Designing a minibinder against a phage tail assembly protein

The target is a phage tail assembly protein from Rhodoblastus sphagnicola, possibly just one domain of it. Its binding site is a set of helices and adjoining loops, with hydrophobic side chains bordered by charged ones.

Target sequence: MNEDFMSEETMGGAAADEPKIVDFDAGETFDGETVALKRPFKLKGVTYKQVALRIPTGADYERSTRKDAKLDTFGLLTAFTGLPIEALQKMASVDAKALDVALGKLLWG

Starting binder, 88 residues: LFFAGLYLKSMQVLNEPGDPKEDIKFIKELIKALKELMKEQKADVKELRKEAKTDKSAGELAAGIRKNYYRAKKMIKILKKRLKELQQ

Co-folded model of the target and the binder:
Amino acid sequence: MNEDFMSEETMGGAAADEPKIVDFDAGETFDGETVALKRPFKLKGVTYKQVALRIPTGADYERSTRKDAKLDTFGLLTAFTGLPIEALQKMASVDAKALDVALGKLLWG
Amino acid sequence: LFFAGLYLKSMQVLNEPGDPKEDIKFIKELIKALKELMKEQKADVKELRKEAKTDKSAGELAAGIRKNYYRAKKMIKILKKRLKELQQ
């Protein structure tokens, strides 16, 4: 019995109909998923109404996935969104959850 | 807790083996965090399904979170397998 036959799991290429975009394509063909915020907000004079997701650079990815880093998922979200941590903290919970779901779609379908 | 972040860190430890003692420690932390996330996801889906009766977008969000719940569950299985191999 081998687990490879079950590679239809969402970890691999079977779930990724966007293989060109998934890792380190530098977002060239990927416009980024745009998430419209249910509760827009202002922070330091900037109004946030939507968030565009992007594929991070290899450097951003390496920094965000270091094993010695704490399991701090805000840092990972700043890499994928370009938002400061303060904005992610001010965001409504439903919007943060929608962002997380959209990011999952971007990364593995 | 964010699913995408935990999933990426899990993939990294699986794809880039390091010092076994450090990997064991990190994998244990990942499994714990994924279990906590799954508890949050369950509660989120339950609440959003109530809202879905009057808000179609809440139903769509609940479905997305549910997909990530099963992805987290499968990742825990994979991580536990690696942990067992490292501990012999």

The binder's first helix lies against the target's Tyr61, Leu71, Phe80, Leu103, Leu107 and Trp108, while its second and third helices reach the target's Lys67, Lys97 and Val101. All structures and binding outcomes here are computed predictions, not measurements. Substitutions always refer to the binder, and each variant is built on and compared with the best design so far, called the reference.

Asp44, in the binder's second helix, forms a salt bridge with target Lys97. Does D44W make the binder bind better?

Result: No, predicted binding stays about the same. Tryptophan still packs against Lys97 but cannot pair with its charge, suggesting that the salt bridge is dispensable.

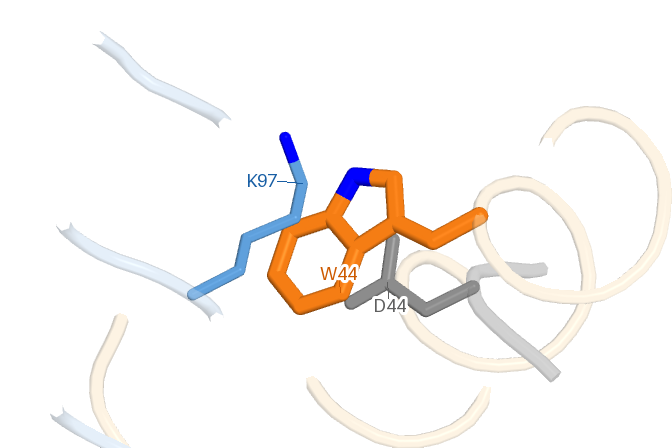
D44W beside target Lys97, with the old side chain gray, the new one orange and target residues blue. These views use one predicted model apiece and draw its polar contacts as dashes; the text counts only contacts that most of the models share.

Binder Tyr7, in the first helix, touches target Trp108, and binder Leu61, in the third, rests on target Lys97, Ala98 and Val101. Does Y7I/L61W bring about stronger binding than the reference?

Result: No, predicted binding weakens sharply. No reliable bound arrangement emerges. Tryptophan may be too bulky at 61, but the two substitutions cannot be separated.

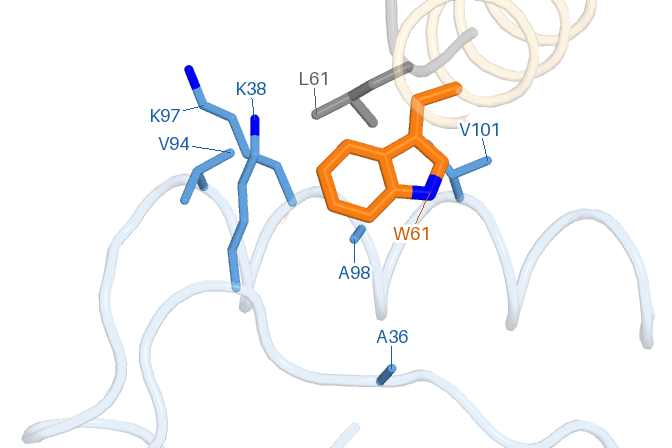
L61W with target Val94, Lys97, Ala98 and Val101.

Lys9, in the binder's first helix, hydrogen bonds to the backbone of target Ser64 and touches target Leu71. Does K9E favour or disfavour binding?

Result: It does neither in the prediction. Glutamate contacts target Thr65, Leu71 and the Asp72 backbone, while other binder contacts with Thr65 and Lys67 disappear. Gains and losses may cancel.

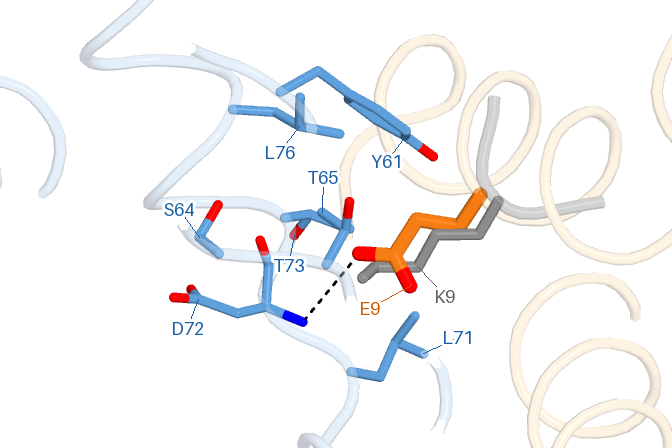
K9E with target Ser64, Thr65, Leu71 and Asp72.

Is D44N, which removes the binder charge paired with target Lys97, better, worse or a tie?

Result: A predicted tie. Asparagine hydrogen bonds to Lys97, and a neutral partner seems to serve just as well.

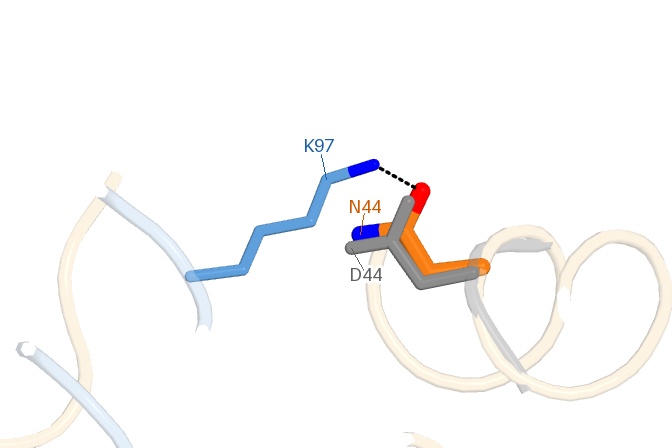
D44N beside target Lys97.

In the binder's second helix, Asp23 forms a salt bridge with target Lys67, and Glu29 grazes target Leu71. What does D23N/E29V do to affinity?

Result: Nothing meaningful; predicted affinity holds steady. Valine packs against Leu71, while Lys67 loses both the salt bridge and its hydrogen bond with binder Glu16. Either these contacts matter little or the changes offset each other.

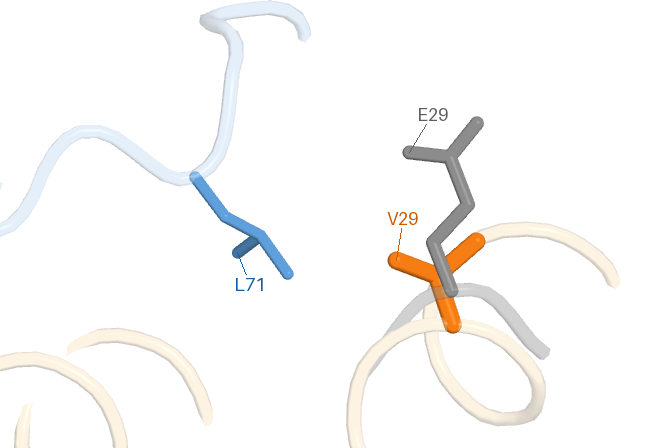
E29V beside target Leu71.

Binder Phe2, just before the first helix, covers target Thr73, Phe74, Leu77, Ala96 and Asp100. Binder Leu61 sits on target Lys97, Ala98 and Val101. Does F2N/L61F improve binding?

Result: No, it is predicted to bind worse. Asparagine keeps only Asp100, while phenylalanine extends to target Val94. Lost hydrophobic cover at 2 or added bulk at 61 could be responsible.

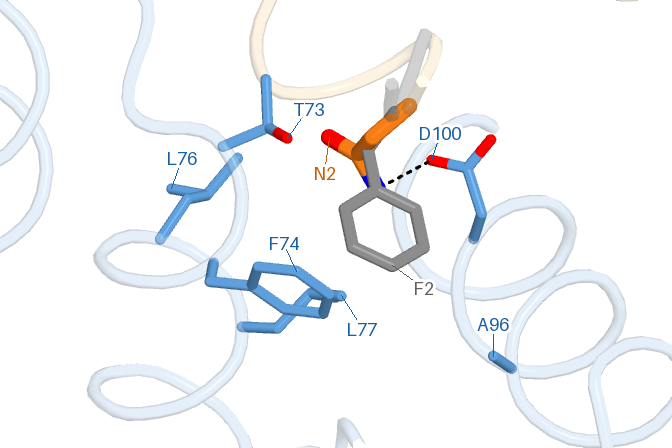
F2N with target Thr73, Phe74, Leu77, Ala96 and Asp100.

Binder Tyr7 leans on target Trp108, and binder Asp44 pairs with target Lys97. Does Y7E/D44E strengthen binding?

Result: No; modelled binding matches the reference. The binder shifts, with Glu7 still touching Trp108 and Glu44 reaching target Ser93 and Val94. Binder Glu40 takes over the Lys97 salt bridge, so the interface appears able to rearrange around these changes.

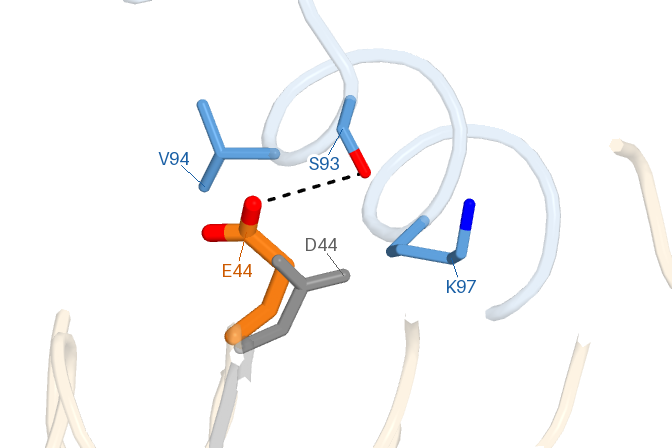
D44E with target Ser93, Val94 and Lys97, the old binder overlaid on the new pose.

Binder Glu29 only brushes target Leu71. Does E29V alone favour or disfavour binding?

Result: Neither, according to the prediction. Valine again packs against Leu71 without evident benefit, which suggests that it was not masking a large cost of D23N earlier.

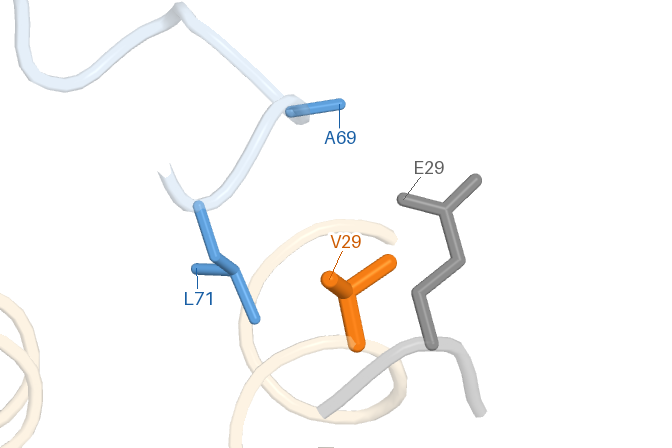
E29V with target Ala69 and Leu71.

Binder Phe2 occupies the patch around target Leu77, and binder Lys74, in the third helix, just reaches target Glu9. Is F2R/K74R better, worse or a tie?

Result: A computed tie. Arg2 makes a backbone hydrogen bond with target Asp100, and Arg74 packs against target Trp108. The binder shifts and its Leu1 moves onto Leu77, perhaps standing in for the lost ring.

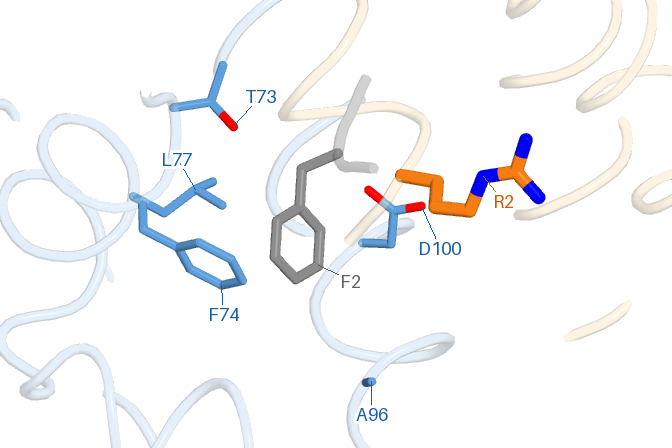
F2R with target Thr73, Phe74, Leu77, Ala96 and Asp100.

Binder Val13, in the first helix, and Asp23 both engage target Lys67, while binder Ile65, in the third helix, skims target Lys97 and Val101. What does V13D/D23R/I65W do to affinity?

Result: It greatly lowers predicted affinity, leaving no trustworthy model of the complex. Burying aspartate, placing arginine near Lys67 and crowding in tryptophan are all possible causes.

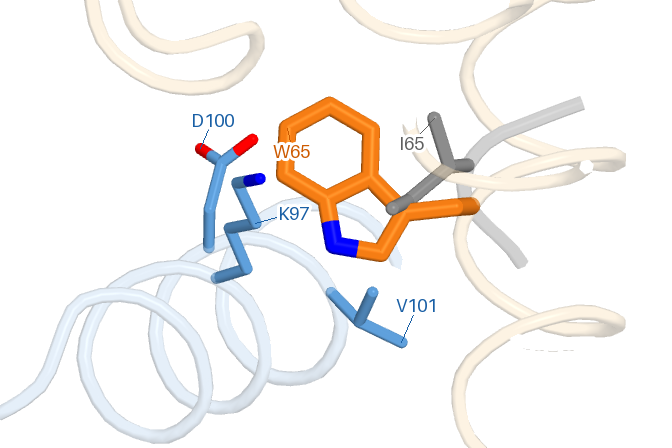
I65W with target Lys97, Asp100 and Val101.

Binder Phe2 spans the patch around target Leu77, and binder Asp44 pairs with target Lys97. Does F2L/D44G make for better binding?

Result: No, expected binding is about the same. Leucine retains target Leu77 and Asp100, and glycine hardly reaches Lys97. Neither the ring at 2 nor a side chain at 44 seems essential.

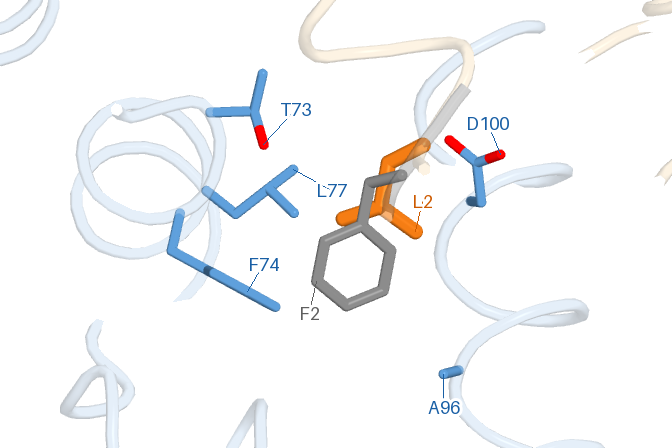
F2L with target Thr73, Phe74, Leu77, Ala96 and Asp100.

Phe26, in the binder's second helix, packs against target Lys67 and Leu71. Does F26N bring about stronger binding?

Result: Yes, stronger binding is predicted, and this variant becomes the reference. Asparagine makes no lasting target contact, and the binder shifts, parting its Val13 from Lys67 and its Leu61 from target Val101. These contacts do not explain the gain.

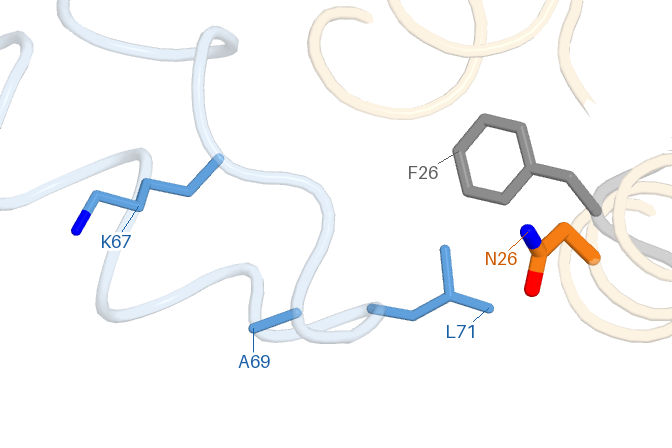
F26N with target Lys67, Ala69 and Leu71.

Gly5, in the binder's first helix, has only glancing contact with target Thr73 and Leu76. Does G5L favour or disfavour binding?

Result: It disfavours binding in the model. Leucine packs against target Thr73, Leu76 and Leu77, but the binder moves and its Phe2, Phe3 and Tyr7 lose contacts with target Phe74, Gly104 and Leu107, respectively. Filling the space may, in this setting, unseat the helix.

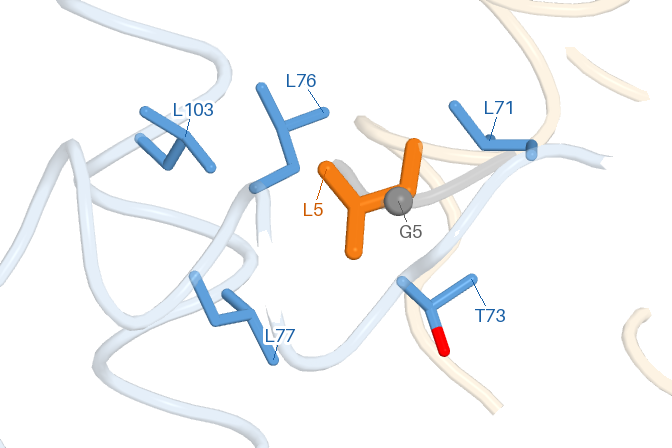
G5L with target Leu71, Thr73, Leu76, Leu77 and Leu103.

Binder Phe2 now covers target Phe74, Leu77, Ala96 and Asp100. Binder Glu16, in a loop, grazes target Thr65, and binder Leu30, in the second helix, grazes target Leu71. Is F2H/E16S/L30H better, worse or a tie?

Result: Worse, as predicted. His2 has just a backbone hydrogen bond with Asp100, Ser16 touches target Lys67, and His30 makes no stable contact. The binder shifts and its Leu1 again takes up Leu77. No one substitution can be singled out.

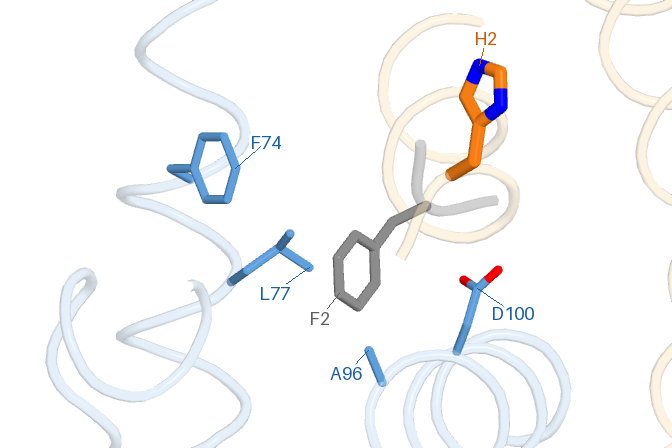
F2H with target Phe74, Leu77, Ala96 and Asp100.

In the binder's first helix, Gly5 skims target Thr73 and Leu76, and Gln12 hydrogen bonds to the backbone of target Thr65. Ala72, in its third helix, has no regular target contact. What does G5L/Q12R/A72T do to affinity?

Result: It raises predicted affinity, giving a new reference. In a shifted pose, Leu5 packs against target Leu71, Thr73 and Leu76. Arg12 forms a salt bridge with target Glu62 and hydrogen bonds with its backbone and with Thr65, while Thr72 stays off the target. Since G5L alone fared worse, its companions appear to matter. The long, positive arginine is the likelier contributor, though it is not tested alone.

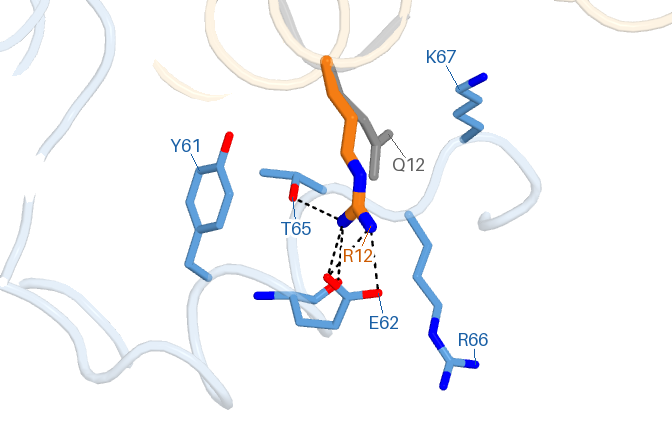
Q12R with target Tyr61, Glu62, Thr65 and Lys67, the old binder overlaid on the new pose.

Binder Leu5 now sits against target Leu71, Thr73 and Leu76. Does L5I improve binding?

Result: No, computed binding barely changes, and leucine stays. Isoleucine keeps those contacts and adds target Leu77, so either shape seems to fit.

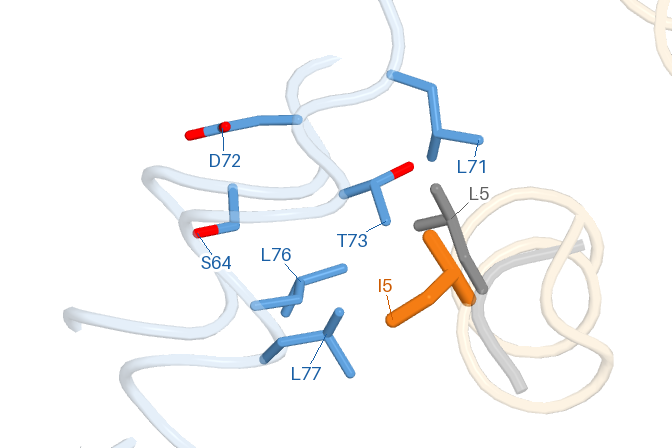
L5I with target Leu71, Thr73, Leu76 and Leu77.

Binder Phe2 touches target Thr73, Leu77, Ala96 and Asp100, binder Leu61 touches target Ala98 and Val101, and binder Lys74 rests on target Trp108. Does F2Y/L61F/K74H yield stronger binding?

Result: No, modelled binding weakens. Tyrosine loses Leu77, histidine keeps Trp108, and phenylalanine adds target Val94 and Lys97. Each variant with an aromatic residue at 61 has fared worse, which casts suspicion on bulk there without isolating it.

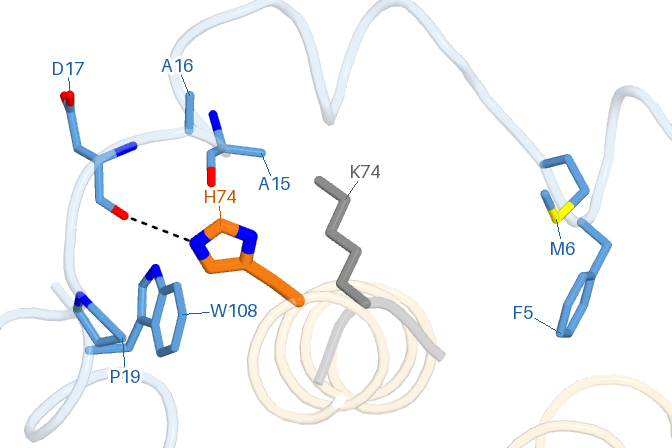
K74H with target Trp108, Pro19 and neighbouring residues.

Binder Phe2 lies on target Thr73, Leu77, Ala96 and Asp100, and binder Asn26 scarcely meets target Lys67. Does F2I/N26F favour or disfavour binding?

Result: It favours predicted binding and becomes the reference. Isoleucine touches only Thr73, while the restored Phe26 packs against target Lys67 and Asp68. Binder Lys9 gains a salt bridge with Asp68 and hydrogen bonds to the target backbone at Asp68 and Lys70. A better grip on this loop may explain the gain, although the credit cannot be divided. Removing Phe26 helped earlier, so its value probably depends on its surroundings.

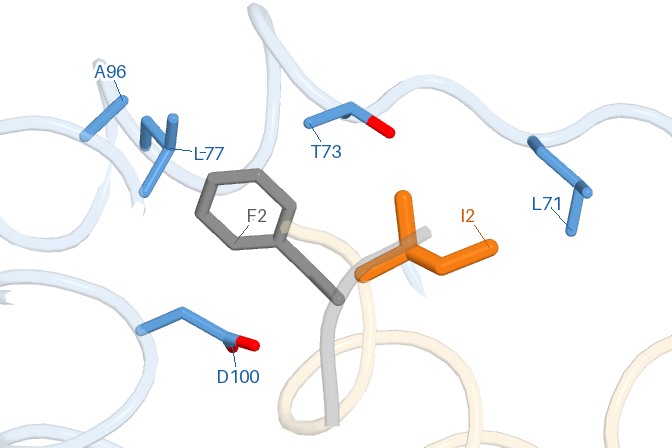
F2I with target Leu71, Thr73, Leu77, Ala96 and Asp100.

Binder Val13 packs against target Lys67, and binder Asp23 forms a salt bridge with it. Is V13I/D23Y better, worse or a tie?

Result: Far worse in the prediction. Neither new residue holds a target contact, and binder Lys9 loses its bonds to target Asp68 and Lys70. Because D23N was tolerated earlier, larger side chains disturbing the loop seem a likelier cause than lost charge alone.

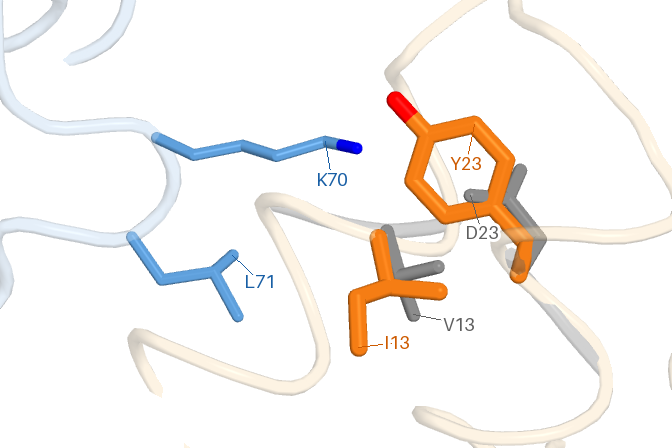
V13I/D23Y with target Lys70 and Leu71, the old binder overlaid on the new pose.

The best design overall is the F2I/N26F variant, which differs from the start by F2I/G5L/Q12R/A72T. It is predicted to bind far better than the starting binder, and its interface is modelled with confidence.

Final sequence: LIFALLYLKSMRVLNEPGDPKEDIKFIKELIKALKELMKEQKADVKELRKEAKTDKSAGELAAGIRKNYYRTKKMIKILKKRLKELQQ

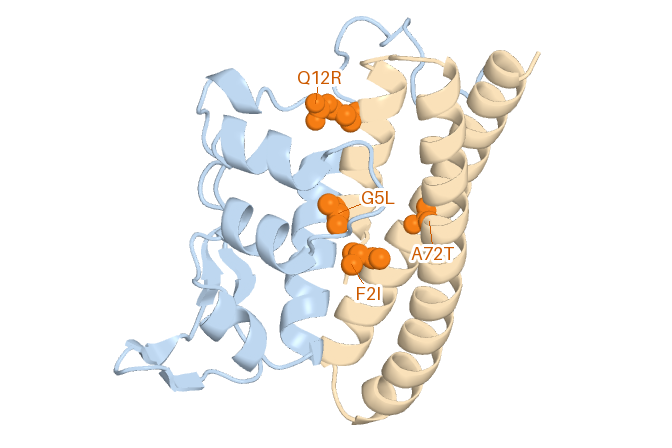
The final complex, with the target pale blue, the binder pale orange and side chains that differ from the start as orange spheres.

The predictions favour a binder whose first helix carries most of the interface. The backbone of binder Phe3 and Ala4 hydrogen bonds to target Asp100, Leu8 sits against target Leu76, Phe80 and Leu107, and Tyr7 lies on target Trp108. Leucine or isoleucine suits binder position 5 when accompanied by Arg12 and Thr72, and position 2 needs no aromatic ring.

Along the target stretch from Glu62 to Lys70, the favoured design uses long, positive side chains: binder Arg12 for target Glu62 and Thr65, and binder Lys9 for target Asp68 and the loop backbone. Binder Val13, Asp23 and, in this setting, Phe26 surround target Lys67, while binder Leu61 covers target Ala98 and Val101.

The predictions argue against changing binder positions 13 and 23 together, placing an aromatic residue at 61, or adding leucine at 5 on its own, though the first two warnings rest on combined substitutions. Binder position 44 tolerates very different side chains, and neither varying it nor placing valine at 29 brings a predicted gain.